# Reshaping a nanobody against a YafQ family toxin

The starting design is a 126-residue nanobody (VHH) that lays its CDR2 and CDR3 loops across a largely helical face of its target, a YafQ family toxin from a bacterial type II toxin-antitoxin system. All structures and binding outcomes here come from computation, not from measurement.

Target sequence: MPSKKPINSKRTNLPRASDFTKDFLNDWQRLVKTGRYDMVRLKEVMLLLIANNEPLGAEWKDHELKGNWAGFRELHVGGDFLLIYKIQTITKFETVYFTRAGTHSELFE

Starting nanobody: QVQLVETGGGLVQPGGSLRLSCTASGFTDDPLPERWVRQAPGKGLEWLSGILHASGSRTYADSVKGRFTISRDNAKNTLYLQMNSLQPDDTAVYFCAARSLEIIIDTNKLRVREYWGQGTQVTVSS

Numbering is sequential along each chain and follows no antibody scheme. In the binder's CDR3, Leu101 rests on target Met46 and Leu47, Ile103 on target Phe20, Phe24 and Trp28, and Ile105 on target Gln29. Binder Leu110 covers target Ser18, Phe20 and Phe98, while binder Val112 meets target Leu47. In CDR2, Leu52 lies against target Leu48, and His53 and Ala54 make backbone hydrogen bonds to target Glu44.

Every change is made in the binder. Each mutant is built from, and compared with, the current lead, meaning the best design so far.

## Arg35→Asn, Leu101→Asp and Ile103→Trp

Binder Arg35 has no steady partner, whereas Leu101 touches target Met46 and Leu47, and Ile103 sits among the target's aromatic rings. Predicted binding is greatly reduced, and the mutant cannot be placed reliably. A charge on a nonpolar patch or an oversized ring could be responsible, but this mutant does not separate the changes.

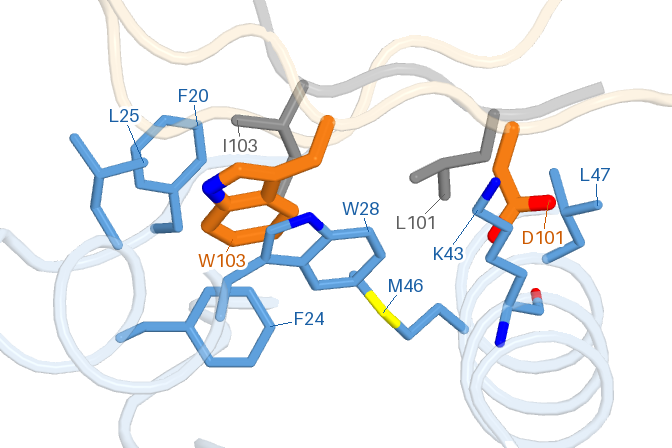
Leu101→Asp and Ile103→Trp laid onto the earlier pose, with old side chains gray, new ones orange, and target residues, including Phe20, Trp28, Met46 and Leu47, blue. Dashes in these pictures mark polar contacts in a single prediction; the text counts only contacts that most of the models share.

## Asp29→Asn

Asp29, in CDR1, only grazes target Lys43. With the amide in its place, predicted binding is essentially unchanged, and the starting design remains the lead. Asn29 brushes target Val40 instead, so the charge at this peripheral position seems to matter little.

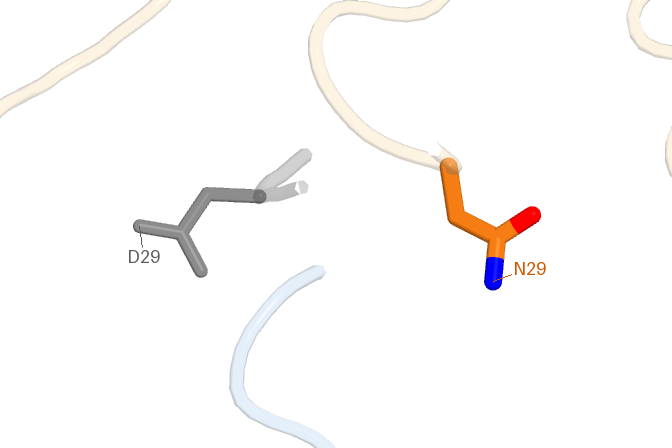
Asp29→Asn, with the old binder laid onto the new pose and no target residue near enough to draw.

## Leu101→Asp

Here the leucine lying on target Met46 and Leu47 is replaced alone. Predicted affinity is far lower, and no dependable pose emerges. Aspartate probably gives up its surrounding water while gaining nothing from these nonpolar neighbors. This change would suffice to explain the earlier triple mutant, though that does not show its companions to be harmless.

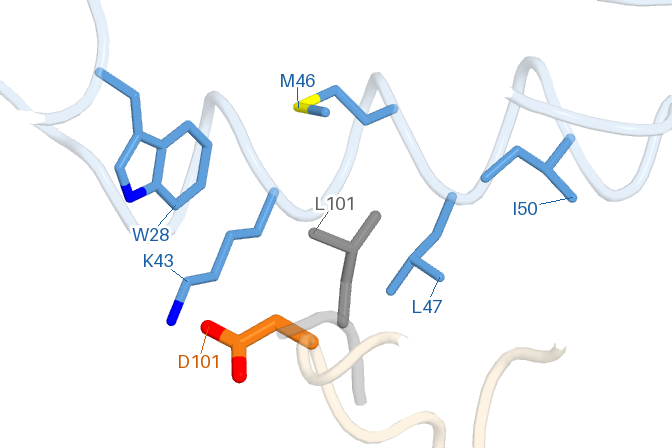
Leu101→Asp laid onto the earlier pose, beside target Trp28, Lys43, Met46, Leu47 and Ile50.

## Arg35→Trp, His53→Tyr and Ser57→Lys

Of these binder residues, only His53 is steadily engaged, lying against target Val40 and Glu44 and making a backbone hydrogen bond to the latter. The combination reduces predicted binding. Its placement is uncertain, so contacts cannot show which of the larger side chains is at fault.

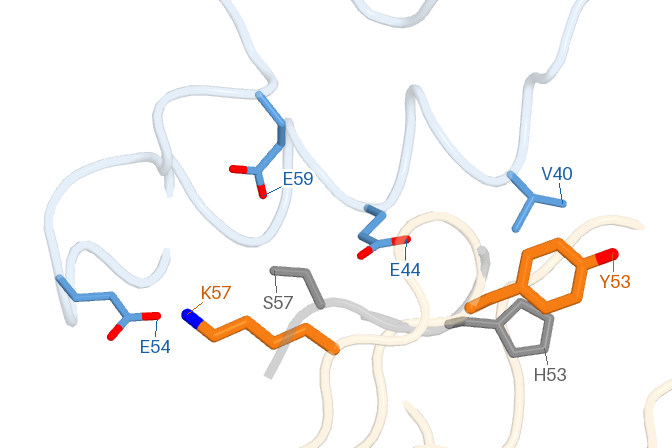
His53→Tyr and Ser57→Lys with target Val40, Glu44, Glu54 and Glu59.

## Ser57→Glu, Ile105→Leu and Lys109→His

Binder Ile105 leans on target Gln29, Lys109 skims target Phe20, and Ser57 has no lasting contact. This mutant has lower predicted affinity and no trustworthy pose. A glutamate might be repelled by nearby target Glu54 and Glu59, but the other changes could equally account for the loss.

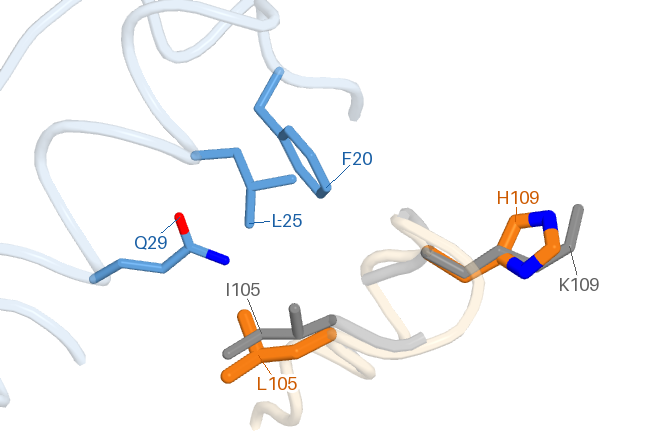
Ile105→Leu and Lys109→His with target Phe20, Leu25 and Gln29.

## Lys109→Arg

This change keeps the positive charge on a residue that just reaches target Phe20. Predicted binding stays about the same, and lysine is retained. Arginine touches the ring just as lightly, apparently adding nothing to the interface.

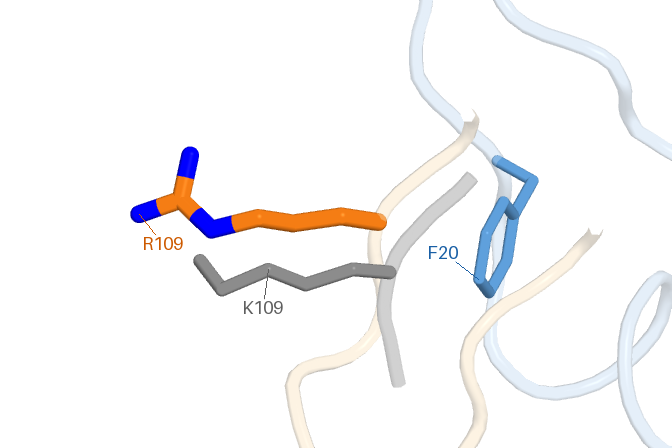
Lys109→Arg beside target Phe20.

## Leu52→Gly

Binder Leu52 packs against target Leu48, and glycine removes its side chain altogether. Predicted binding is improved, making this mutant the current lead. Gly52 itself scarcely meets target Glu44, but binder Ser55 gains hydrogen bonds to that glutamate through both backbone and side chain. The benefit may therefore be indirect, with CDR2 settling differently once leucine is gone.

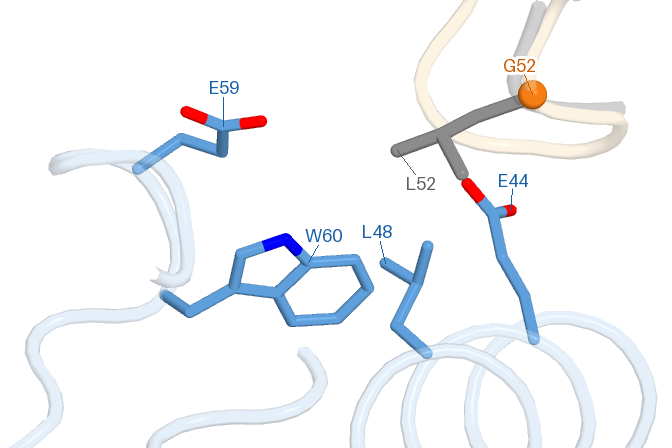
Leu52→Gly with target Glu44, Leu48, Glu59 and Trp60.

## Asn108→Pro

Asn108, in CDR3, makes only glancing contact with target Phe20 and Leu25. Proline gives higher predicted affinity and joins Gly52 in the current lead. Its ring now packs against both target residues. A nonpolar ring plausibly suits this surface better than an amide, and proline's restricted backbone may also steady the loop.

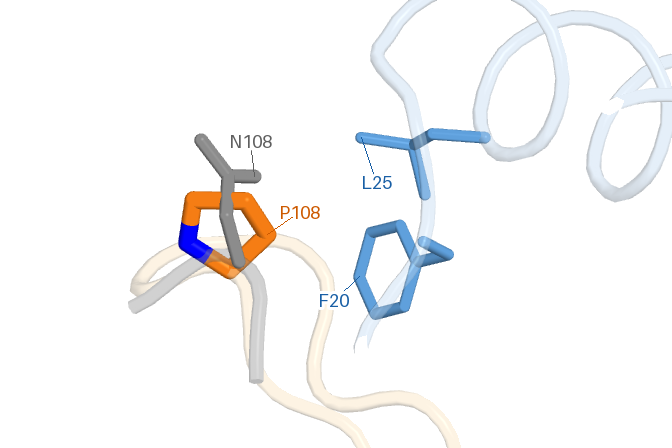
Asn108→Pro with target Phe20 and Leu25.

## Lys109→Arg alongside Pro108

Binder Lys109, still at the edge of target Phe20, now follows a proline. Exchanging it for arginine leaves predicted binding much as it was, and the change is not kept. Although the pose shifts, the contact with Phe20 remains faint, which may be why little is gained or lost.

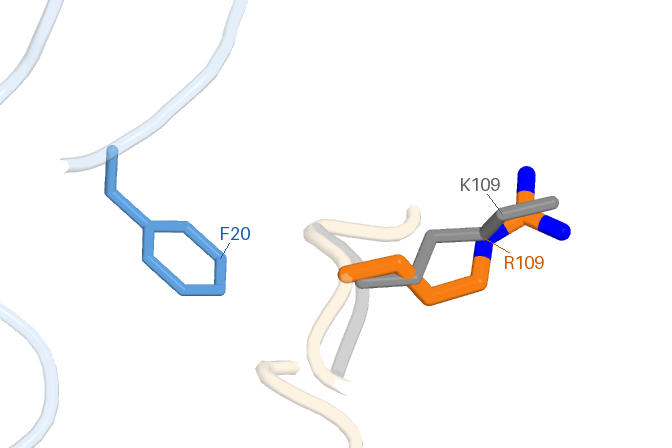
Lys109→Arg with target Phe20.

## Thr59→Ser

Thr59, in CDR2, lightly touches target Glu54; serine keeps its hydroxyl and drops its methyl group. Predicted affinity hardly moves, so threonine stays. Ser59 has no steady contact, suggesting that the original touch contributes little in this lead.

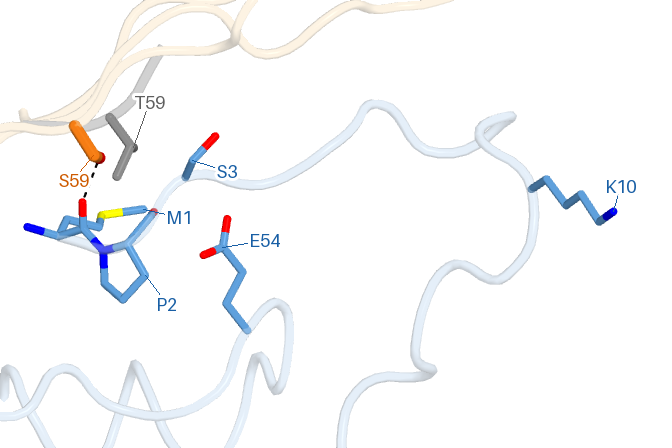
Thr59→Ser with target Met1, Pro2, Ser3, Lys10 and Glu54.

## Pro33→Leu, Arg99→Leu and Lys109→Arg

Binder Pro33 has no regular partner, and Lys109 grazes target Phe20. Binder Arg99 rests on target Leu47 but brings its positive charge close to target Arg11. Together the changes improve predicted binding, and all three enter the current lead.

In a shifted pose, Leu33 covers target Leu47 and Leu48, Leu99 keeps the Leu47 contact without the charge, and Arg109 remains marginal. Binder Trp47 gains packing with target Asn53, as does binder Leu110 with target Ser18 and Asp19. Meanwhile binder His53 loses its backbone bond to target Glu44, and binder Ile103 leaves target Phe24. Broader nonpolar contact and less repulsion are likely reasons, since Lys109→Arg alone is neutral, but neither leucine is tested separately.

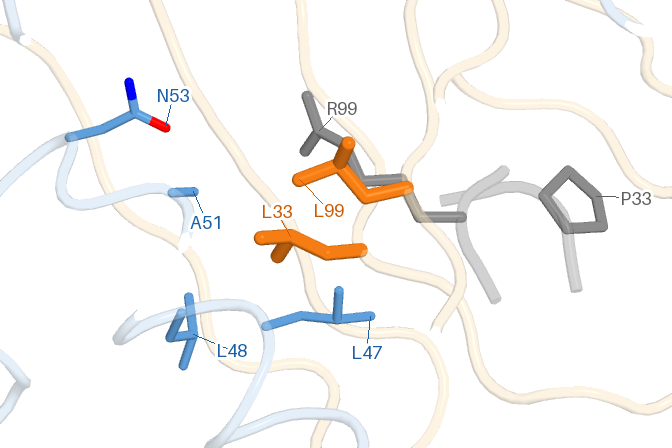
Arg99→Leu and Pro33→Leu with target Leu47, Leu48, Ala51 and Asn53.

## Glu114→Asp

Binder Glu114 forms a salt bridge with target Arg11, and aspartate offers the same charge on a side chain one carbon shorter. Predicted binding is sharply reduced. Asp114 holds no steady contact, the pose moves, and binder Ile103 loses its packing with target Phe20. The salt bridge appears to depend on reach as well as charge.

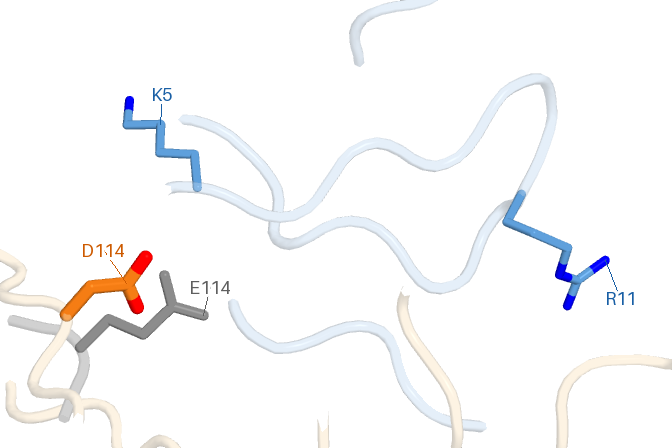
Glu114→Asp with target Lys5 and Arg11.

## Ser100→Gln

Ser100 lies between binder Leu99 and Leu101 and only brushes target Leu47. With glutamine, predicted affinity is much lower. The new residue touches Leu47 no more firmly, while binder Trp47 loses its packing against target Glu54. These contacts do not readily explain so large a loss; the small serine may help shape the loop.

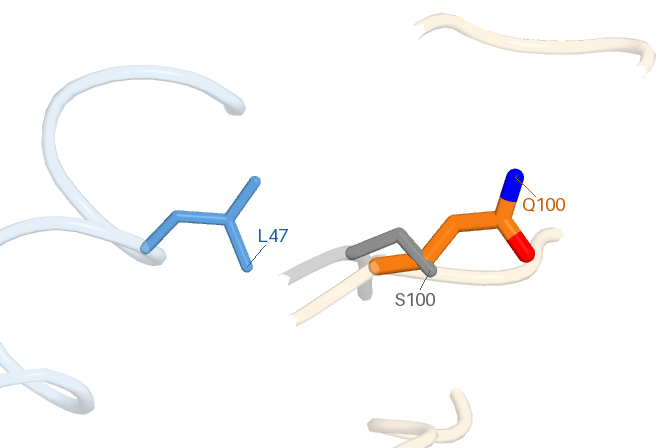
Ser100→Gln beside target Leu47.

## Leu101→Glu

In the current lead, Leu101 nestles against target Lys43, Met46 and Leu47. Glutamate severely reduces predicted binding and leaves no reliable pose. Despite its greater length and the nearby lysine, it fares as aspartate does, which suggests that this patch tolerates a negative charge poorly.

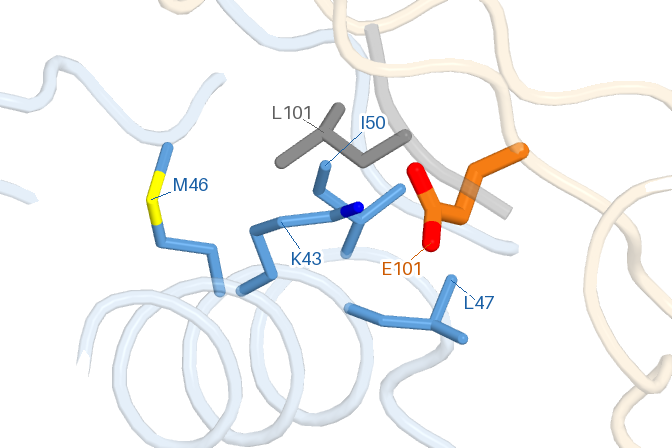
Leu101→Glu with target Lys43, Met46, Leu47 and Ile50.

## Ser100→Arg, Ile103→Thr and Tyr115→Trp

Binder Ile103 presses on target Phe20 and Trp28, while Ser100 and Tyr115 just reach target Leu47 and Ser3, respectively. Predicted affinity is lower for this combination.

Thr103 only skims Trp28, and Arg100 and Trp115 keep the same faint contacts as their predecessors. Binder Ile105, Pro108 and Leu110 lose packing with target Gln29, Phe20 and Ser18, respectively. In exchange, binder Leu101 reaches target Trp28, Leu110 reaches target Leu25, and binder Gln39 hydrogen-bonds to the backbone of target Ile7. The smaller, polar threonine may loosen CDR3 on the aromatic patch, but position 100 is also sensitive, so the cause remains open.

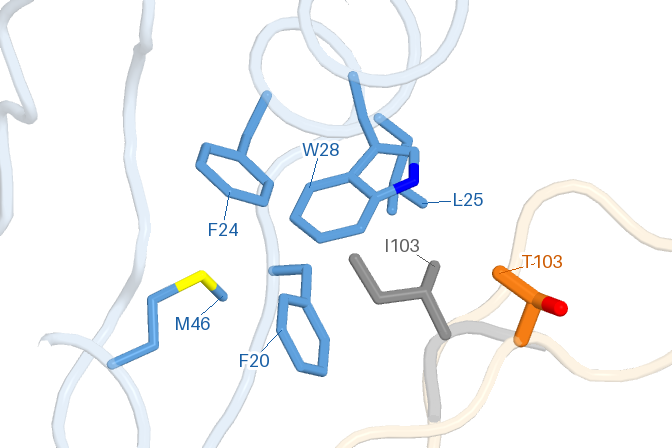
Ile103→Thr with target Phe20, Phe24, Leu25, Trp28 and Met46.

## Gly52→His

Binder Gly52 is barely in contact with target Glu44, and histidine returns a sizable side chain to the position. Predicted binding is effectively unchanged, so glycine remains. His52 packs against target Leu48, as the original leucine does. Small size alone therefore cannot explain glycine's advantage over leucine, whose particular shape or chemistry may suit this loop poorly.

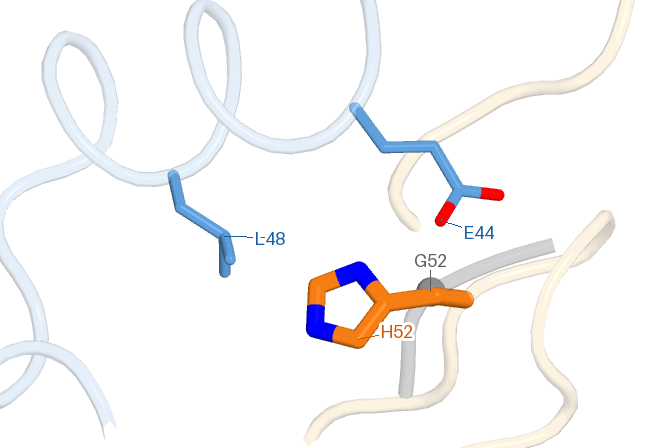
Gly52→His with target Glu44 and Leu48.

## Ala54→Phe

Binder Ala54 sits against target Val40 and Arg41 and makes a backbone hydrogen bond to target Glu44. Phenylalanine lowers predicted affinity steeply. The new residue merely grazes Glu44, and the pose shifts, costing binder Leu33 its packing with target Leu47 and Leu48, and binder Trp47 its packing with target Asn53. The ring probably cannot fit where the methyl group does and displaces the binder.

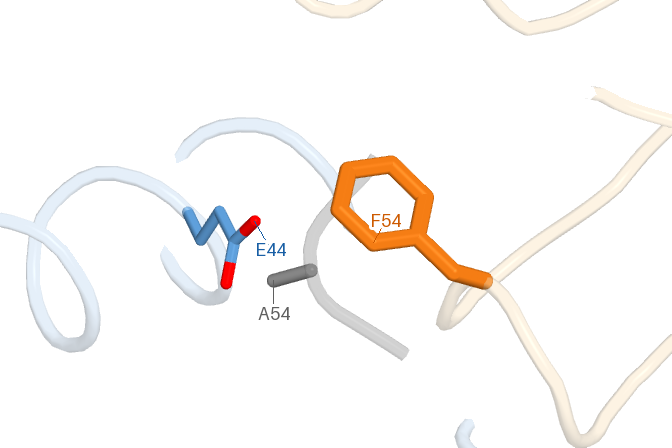
Ala54→Phe near target Glu44, with the old binder laid onto the new pose.

## The resulting design

The best design overall carries Pro33→Leu, Leu52→Gly, Arg99→Leu, Asn108→Pro and Lys109→Arg. Its predicted binding is greatly improved over the start, and its interface is modelled with confidence.

Final sequence: QVQLVETGGGLVQPGGSLRLSCTASGFTDDPLLERWVRQAPGKGLEWLSGIGHASGSRTYADSVKGRFTISRDNAKNTLYLQMNSLQPDDTAVYFCAALSLEIIIDTPRLRVREYWGQGTQVTVSS

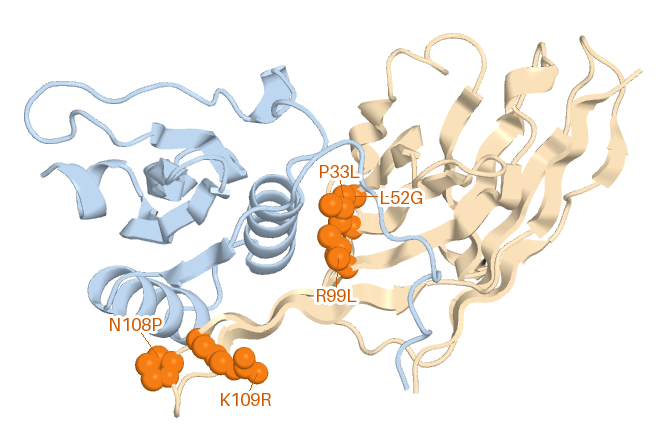
The whole final complex, with the target pale blue, the binder pale orange, and side chains that differ from the start as orange spheres.

## What this target wants from a binder

The predictions favor nonpolar side chains over two neighboring target patches. Binder Leu33, Leu99 and Leu101 gather around target Leu47, with the most direct evidence for leucine at 101. Binder Ile103, Pro108 and Leu110 surround target Phe20 and extend to target Trp28, Leu25 and Phe98, respectively.

Around this core, the favored polar contacts appear to need precise geometry. Glutamate at binder position 114 reaches target Arg11, and the small binder residues Ala54 and Ser55 hydrogen-bond to target Glu44. The final model also pairs binder Asp30 with target Lys43, Ser57 with target Glu59, and Thr59 with target Glu54, although no mutant isolates these bonds. Binder position 52 accepts glycine or histidine, and positions 29, 59 and 109 tolerate conservative changes in the leads where they are tried.

The predictions argue against an acidic residue at binder position 101, a bulky ring at 54, a shorter acid at 114, and glutamine in place of serine at 100. More tentatively, they favor keeping isoleucine at 103 and avoiding a positive charge at 99, close to target Arg11.